Biochemist: The target is bacterial aspartate 1-decarboxylase: MERIMFRAKIHRATVTQADLDYVGSVTIDQDLLDAADILVNERVDIYNITNGNRLSTYALSGPRGSGVIGINGAAAHLVQPGDLVIIAAYGNFSEEEARTLEPRVVLVDAQNRILDLQPA

The starting nanobody, numbered sequentially rather than by an antibody scheme, is: QVQLVETGGGLVQPGGSLRLSCTASGFIFFIRDMRWVRQAPGKGLEWLSGIDPFGRTTTYADSVKGRFTISRDNAKNTLYLQMNSLQPDDTAVYFCAAGLSHYGVRLEDLSVVDYWGQGTQVTVSS

The predicted pose of the binder on its target:
């Protein structure tokens, strides 16, 4: 049996822009993607801490060190700049992989710079 | 600019010990797998050891297992290799190497290394 497991999150990141005019996605500072082991085009779930909205979308790369978290497309109705979000990634794991999985938690400051990388 | 700088090499007698350090700058150290690799005179690269970002998973080549210990201090952006019971066959240039940590990537996989140090010479002889 394969299990869908939480494997990584970027915790309490600040949304930096929201743009209704682009194709739906989230643009994420490549440093954050690297820390969370999230690939471009990978599905992510976004939990808006500020307003309680939740959405699923796919990740795009933003400039390293920029701190960008840009919500694009129809999803931009669910967020605004300044909102705090959790960006979560899940994966399919075998029973053995799931029992040894060490999820990653990327902690960031108010400018979305990485403070720490922790096991969950 | 990215730098990986190895220190702590030198001349040591057989059976002796050395501790290598590798200090990183210009990239985010604590999100990367780190590796020690050596190149003996006239030989190719030999992977020796690797360590994950958390310091929880370490791996060693059979040739050094039990004698070498890899560790890291993420607060100091520094990778270490404690080398004990050194033999003449350990004579080489020692490099640290950094690569992104992806699920399923093995620590001995050098194809994923994106940053290399300059190397430090270790010579084991009488």
């Amino acid at each position: 049996m394969e299990r869908i497991m939480f494997r990584a999150k970027i915790h309490r990141a600040t949304v930096t822009q929201a743009d209704l005019d682009y194709v739906g996605s989230v643009t994420i500072d490549q440093d954050l993607l690297d820390a969370a082991d999230i690939l471009v085009n990978e599905r992510v779930d976004i939990y808006n801490i500020t307003n309680g909205n939740r959405l699923s979308t796919y990740a795009l790369s933003g400039p390293r060190g920029s701190g960008v978290i840009g919500i694009n497309g129809a999803a931009a109705h669910l967020v605004q700049p300044g909102d705090l979000v959790i960006i979560a990634a899940y994966g399919n794991f075998s029973e053995e992989e799931a029992r040894t999985l060490e999820p990653r938690v990327v902690l960031v400051d108010a400018q979305n710079r990485i403070l720490d990388l922790q096991p969950a | 600019q990215v730098q990986l700088v190895e220190t702590g090499g030198g001349l040591v007698q057989p059976g002796g010990s050395l501790r290598l350090s590798c200090t990183a700058s210009g990239f985010i150290f604590f999100i990367r797998d780190m590796r020690w690799v050596r190149q003996a005179p006239g030989k190719g690269l030999e992977w020796l050891s690797g360590i994950d970002p958390f310091g929880r998973t370490t791996t060693y080549a059979d040739s050094v297992k039990g004698r070498f210990t890899i560790s890291r201090d993420n607060a100091k952006n520094t990778l270490y290799l404690q080398m004990n019971s050194l033999q003449p066959d350990d004579t080489a240039v020692y490099f640290c190497a950094a690569g992104l940590s992806h699920y399923g990537v093995r620590l001995e996989d050098l194809s994923v290394v994106d940053y290399w140090g300059q190397g430090t010479q270790v010579t084991v002889s009488s």

Structural biologist: All structures and binding effects here are computed, and only experiments could confirm them.

Biochemist: What does H102Y do in the binder's CDR3?

Structural biologist: It is predicted to bind worse. The histidine rests against the target's D37 and hydrogen-bonds to it. The bulkier tyrosine may not preserve that arrangement, but the variant cannot be placed reliably.

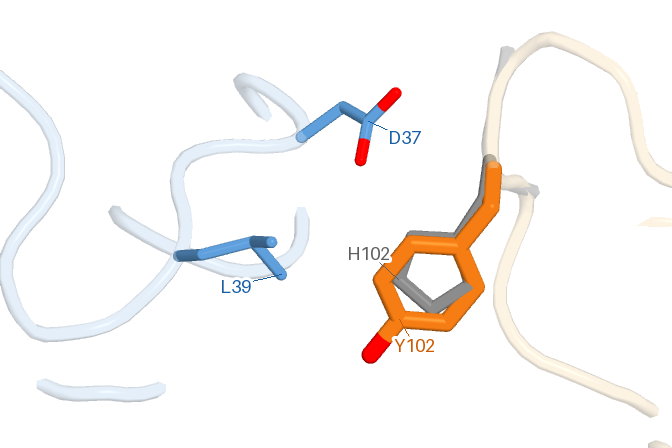
H102Y laid onto the earlier design's pose, with the old side chain gray, the new one orange and target residues D37 and L39 blue. In every panel, a dashed line is a polar contact in that particular model; a bond that most other predictions lack is treated as absent in the text.

Biochemist: And F54W, in CDR2?

Structural biologist: The modelled interface improves, making this the template, the design we carry forward. Phenylalanine lies along the target strand at L117, Q118 and P119. Tryptophan touches L117 and P119 and adds a hydrogen bond to the L117 backbone. Its ring NH, a donor phenylalanine lacks, probably explains the gain.

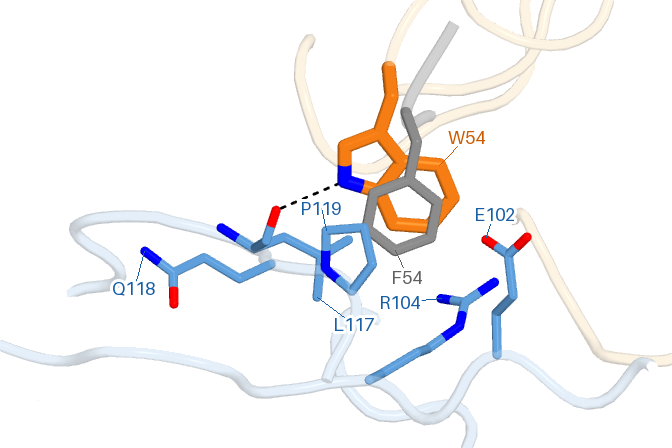
F54W beside target residues E102, R104, L117, Q118 and P119.

Biochemist: What about W54V at the same position?

Structural biologist: That is expected to be a weaker binder. Its pose is uncertain, but valine is presumably too short to cover the target's L117 and P119, and its side chain cannot donate a hydrogen bond.

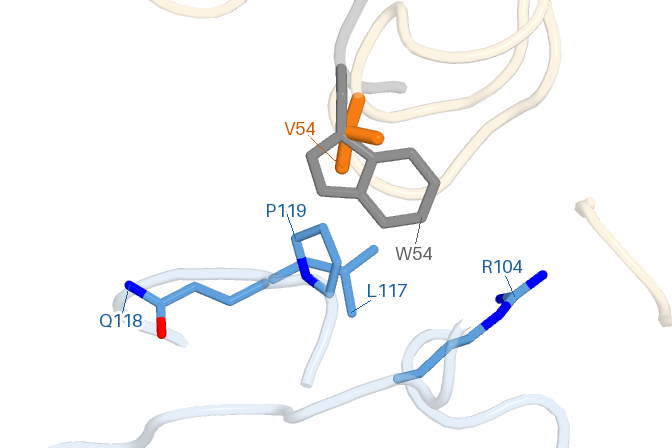
W54V with target residues R104, L117, Q118 and P119.

Biochemist: How does S101D + H102K fare in CDR3?

Structural biologist: It is far inferior by the score. In the template, S101 hydrogen-bonds to the target's R104, and H102 touches the target's D37. The new charges look complementary to those partners, yet no dependable pose emerges, and neither mutation can be blamed alone.

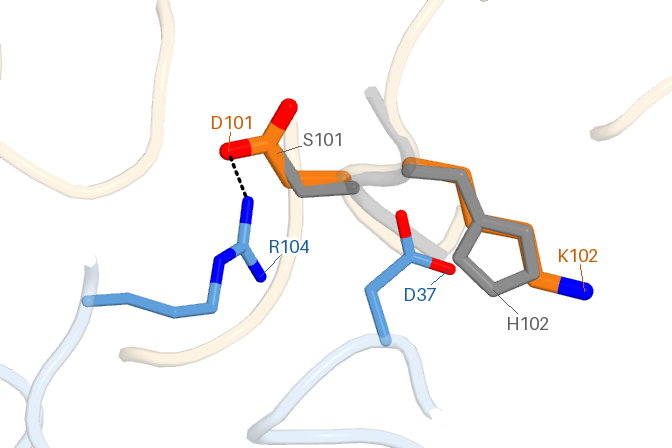
S101D + H102K with target residues D37 and R104.

Biochemist: What happens with R56S, in CDR2?

Structural biologist: The modelled interface deteriorates. Arginine forms a salt bridge with the target's E102 and leans on its P119. Serine, short and neutral, makes no lasting contact, and a hydrogen bond from the binder's S101 to the target's R104 also disappears.

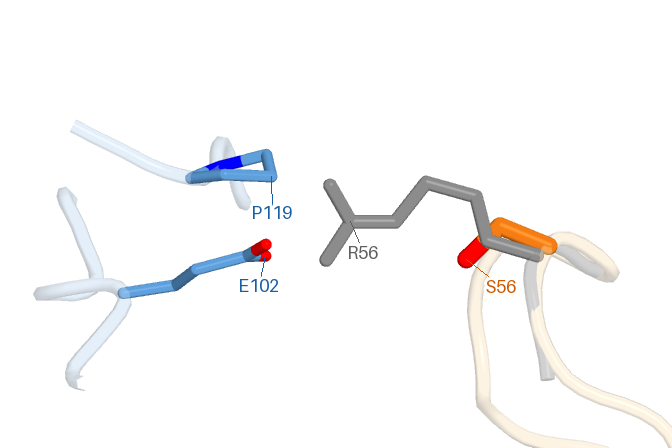
R56S near target residues E102 and P119.

Biochemist: And I31R, in CDR1?

Structural biologist: It is predicted to bind far worse. Isoleucine sits between the target's helix, at D34 and A35, and its strand, at L117. A long, charged side chain probably fits poorly there despite the nearby acid, though there is no trustworthy pose to show it.

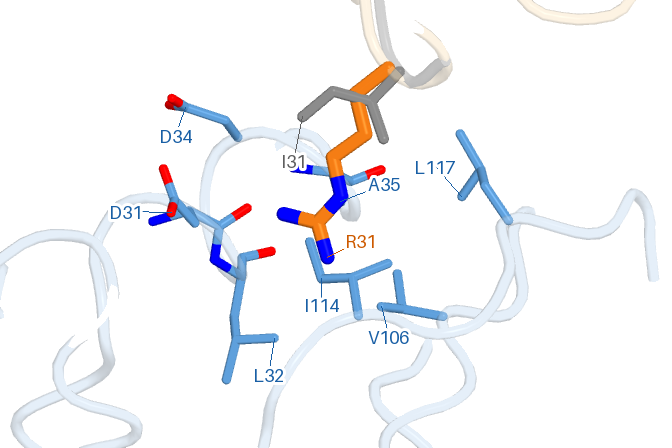
I31R laid onto the earlier design's pose, among target residues including D34, A35, I114 and L117.

Biochemist: What about changing CDR1 and CDR3 together, with F30L + H102R?

Structural biologist: This is expected to be a much stronger binder, and it becomes the template. F30 touches the target's I114, D116 and L117, whereas leucine keeps only D116 here. The binder's R102 retains the histidine's contact with the target's D37 and adds salt bridges to D34 and D37. Charge pairing is a plausible explanation, but the two mutations' contributions cannot be separated.

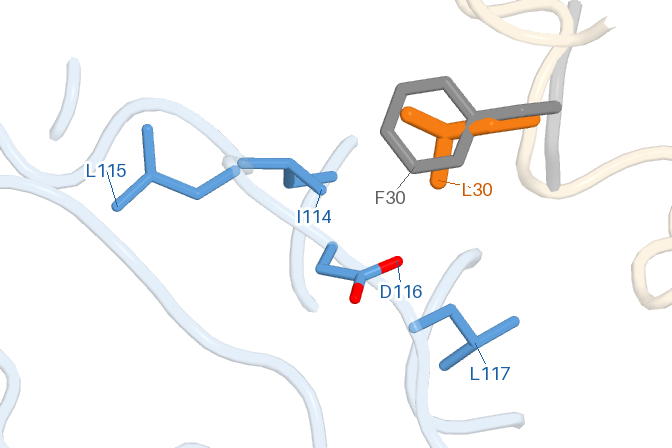
F30L with target residues I114, L115, D116 and L117.

Biochemist: How does Y103F compare, in CDR3?

Structural biologist: It is about level by the score, so the template keeps tyrosine. Both residues touch the target's F93 and make a backbone hydrogen bond to its D37. Removing the hydroxyl loses a hydrogen bond to the target's E97, which apparently contributes little.

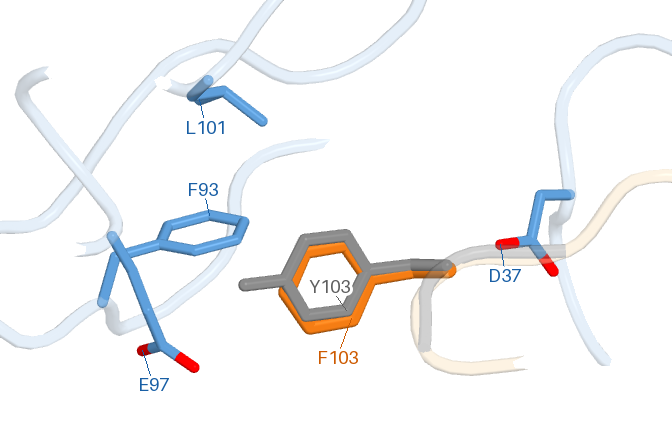
Y103F among target residues D37, F93, E97 and L101.

Biochemist: And L100V, in the same loop?

Structural biologist: That variant is superior by the score and becomes the template. Leucine touches the target's D34, while valine has no consistent target contact. The binder's R32 gains a salt bridge to D34, though it also approaches the target's like-charged R64. The benefit may be indirect, with the smaller side chain leaving room for that bridge.

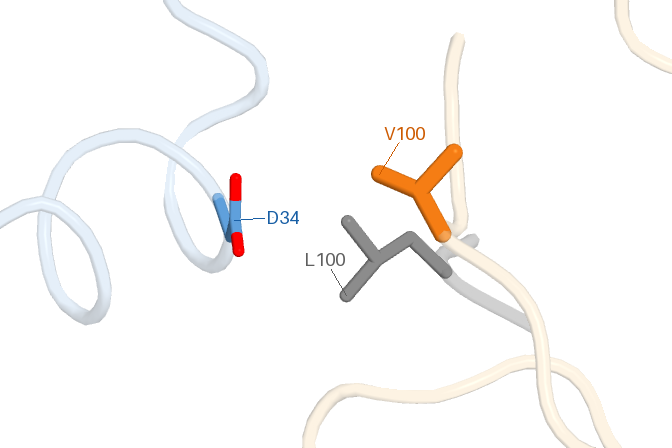
L100V beside target residue D34.

Biochemist: Back in CDR2, what does W54M do?

Structural biologist: It is predicted to bind worse. In this template, tryptophan covers the target's R104, L117, Q118 and P119 and hydrogen-bonds to the L117 backbone. Methionine reaches only Q118, and the binder's I31 loses L117 too. A flexible chain seems a poor substitute for a broad ring.

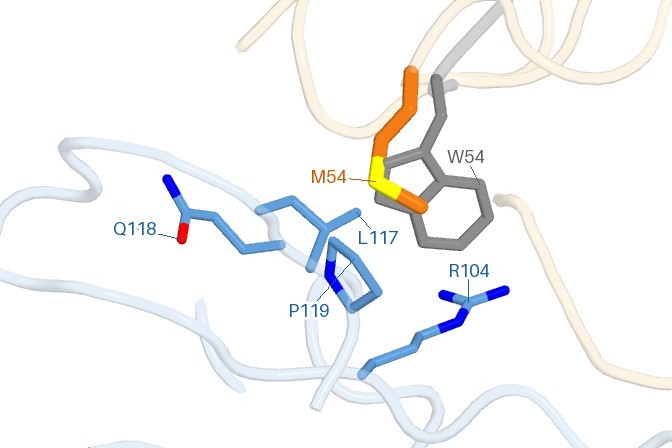
W54M with target residues R104, L117, Q118 and P119.

Biochemist: What about R102G?

Structural biologist: The modelled interface deteriorates. The salt bridge to the target's D37 is gone, and glycine only grazes D37 and R104. The binder's S101 also loses its backbone hydrogen bond to R104, perhaps because glycine loosens the loop.

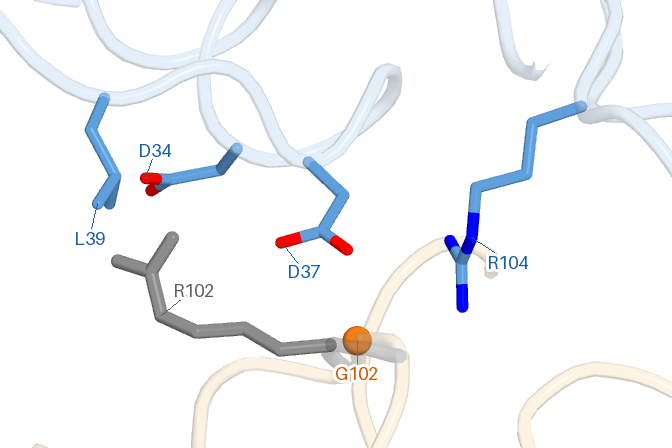
R102G with target residues D34, D37, L39 and R104.

Biochemist: And R102F?

Structural biologist: By the score, it is far inferior. Phenylalanine touches the target's D34 and D37 but cannot replace the salt bridge. Covering carboxylates with a nonpolar ring probably strips away their water without offering a polar partner.

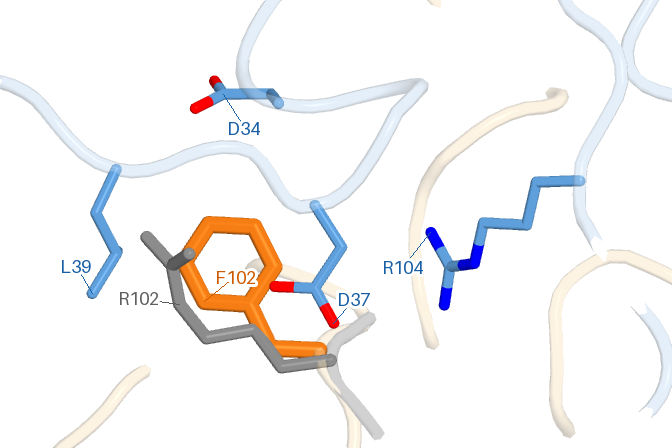
R102F near target residues D34, D37, L39 and R104.

Biochemist: How does I31D + P53N fare, across CDR1 and CDR2?

Structural biologist: It is expected to be a much weaker binder, and its pose changes. I31 contacts the target's D34, A35, I114 and L117, while P53 just brushes L117. Neither replacement holds a contact. Aspartate seems ill suited to that partly hydrophobic, partly acidic site, but losing proline could also reshape CDR2.

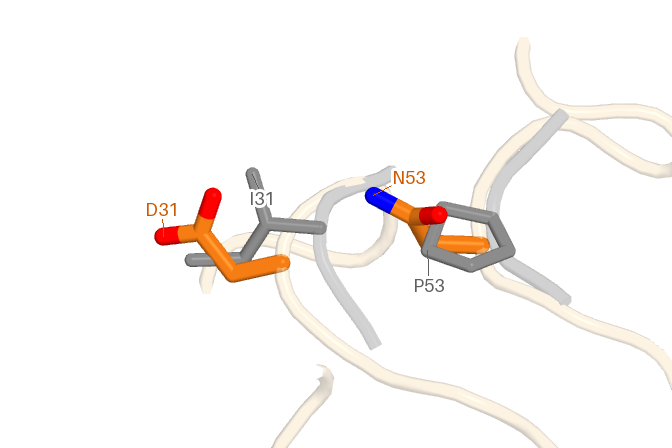
I31D + P53N, with the old binder laid onto the new pose and no target residue close enough to draw.

Biochemist: What comes of I28T + R56S, in those same loops?

Structural biologist: The modelled interface deteriorates sharply. Threonine trades isoleucine's packing against the target's D31 for a hydrogen bond, and serine again gives up the target's E102 and P119. The binder's I31 shifts from the target's D34 and I114 to its D31, and the binder's R32 loses its salt bridge. R56S is unfavorable alone, but on an earlier template, so the share due to I28T is unclear.

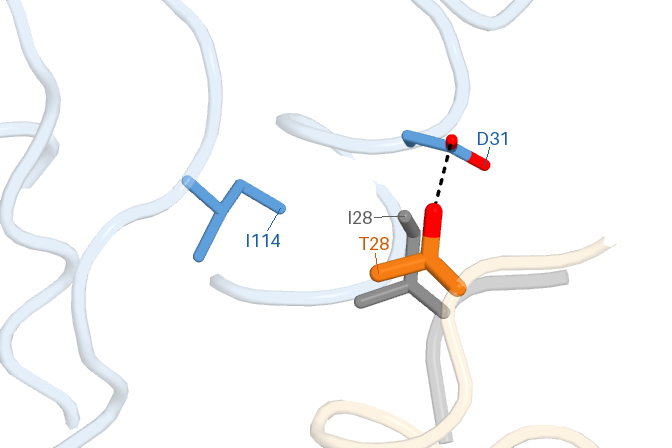
I28T beside target residues D31 and I114.

Biochemist: What if W54F restores the starting residue?

Structural biologist: That is predicted to bind worse. Phenylalanine still lies against the target's L117, Q118 and P119, but loses R104 and the backbone hydrogen bond. The bridge from the binder's R32 to the target's D34 also goes. An aromatic ring alone apparently cannot match tryptophan.

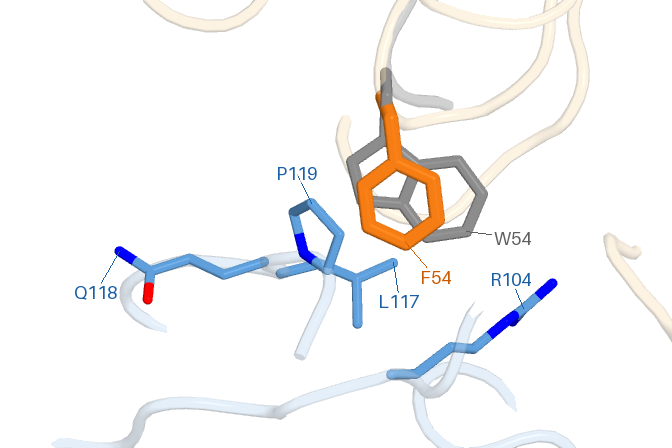
W54F with target residues R104, L117, Q118 and P119.

Biochemist: And Y103H?

Structural biologist: Predicted binding is essentially unchanged, and tyrosine stays. Histidine keeps the backbone hydrogen bond to the target's D37 but loses contact with its F93, suggesting that the backbone matters more here than the particular ring.

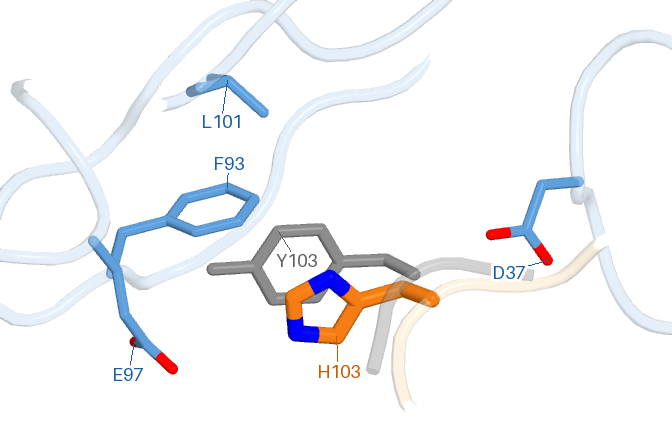
Y103H among target residues D37, F93, E97 and L101.

Biochemist: Which design ranks highest overall?

Structural biologist: The one carrying F30L + F54W + L100V + H102R. It is predicted to bind far better than the start, with moderate confidence in the modelled interface.

Its sequence is: QVQLVETGGGLVQPGGSLRLSCTASGFIFLIRDMRWVRQAPGKGLEWLSGIDPWGRTTTYADSVKGRFTISRDNAKNTLYLQMNSLQPDDTAVYFCAAGVSRYGVRLEDLSVVDYWGQGTQVTVSS

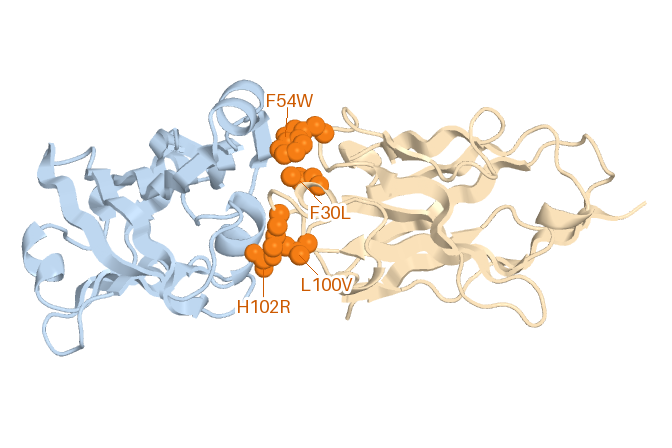
The whole final complex, with the target pale blue, the binder pale orange and side chains that differ from the start as orange spheres.

Biochemist: So what does this target want from a binder?

Structural biologist: The predictions favor nonpolar coverage around the target's L117, flanked by positive charges facing its acidic residues. At binder position 31, that means a compact hydrophobic residue such as isoleucine. At 54 it means tryptophan, combining a broad ring with a hydrogen-bond donor. Arginines at 56 and 102 pair with the target's E102 and D37, respectively, while valine at 100 may help the binder's R32 reach the target's D34. The binder's S101 supplies hydrogen bonds to the target's R104, and binder position 103 tolerates several aromatic rings.

The predictions argue against charge at binder position 31, smaller side chains at 54, serine at 56, and glycine, phenylalanine or tyrosine at 102. They also caution against choosing residues by charge alone, since an opposite charge seems to help only where the side chain fits.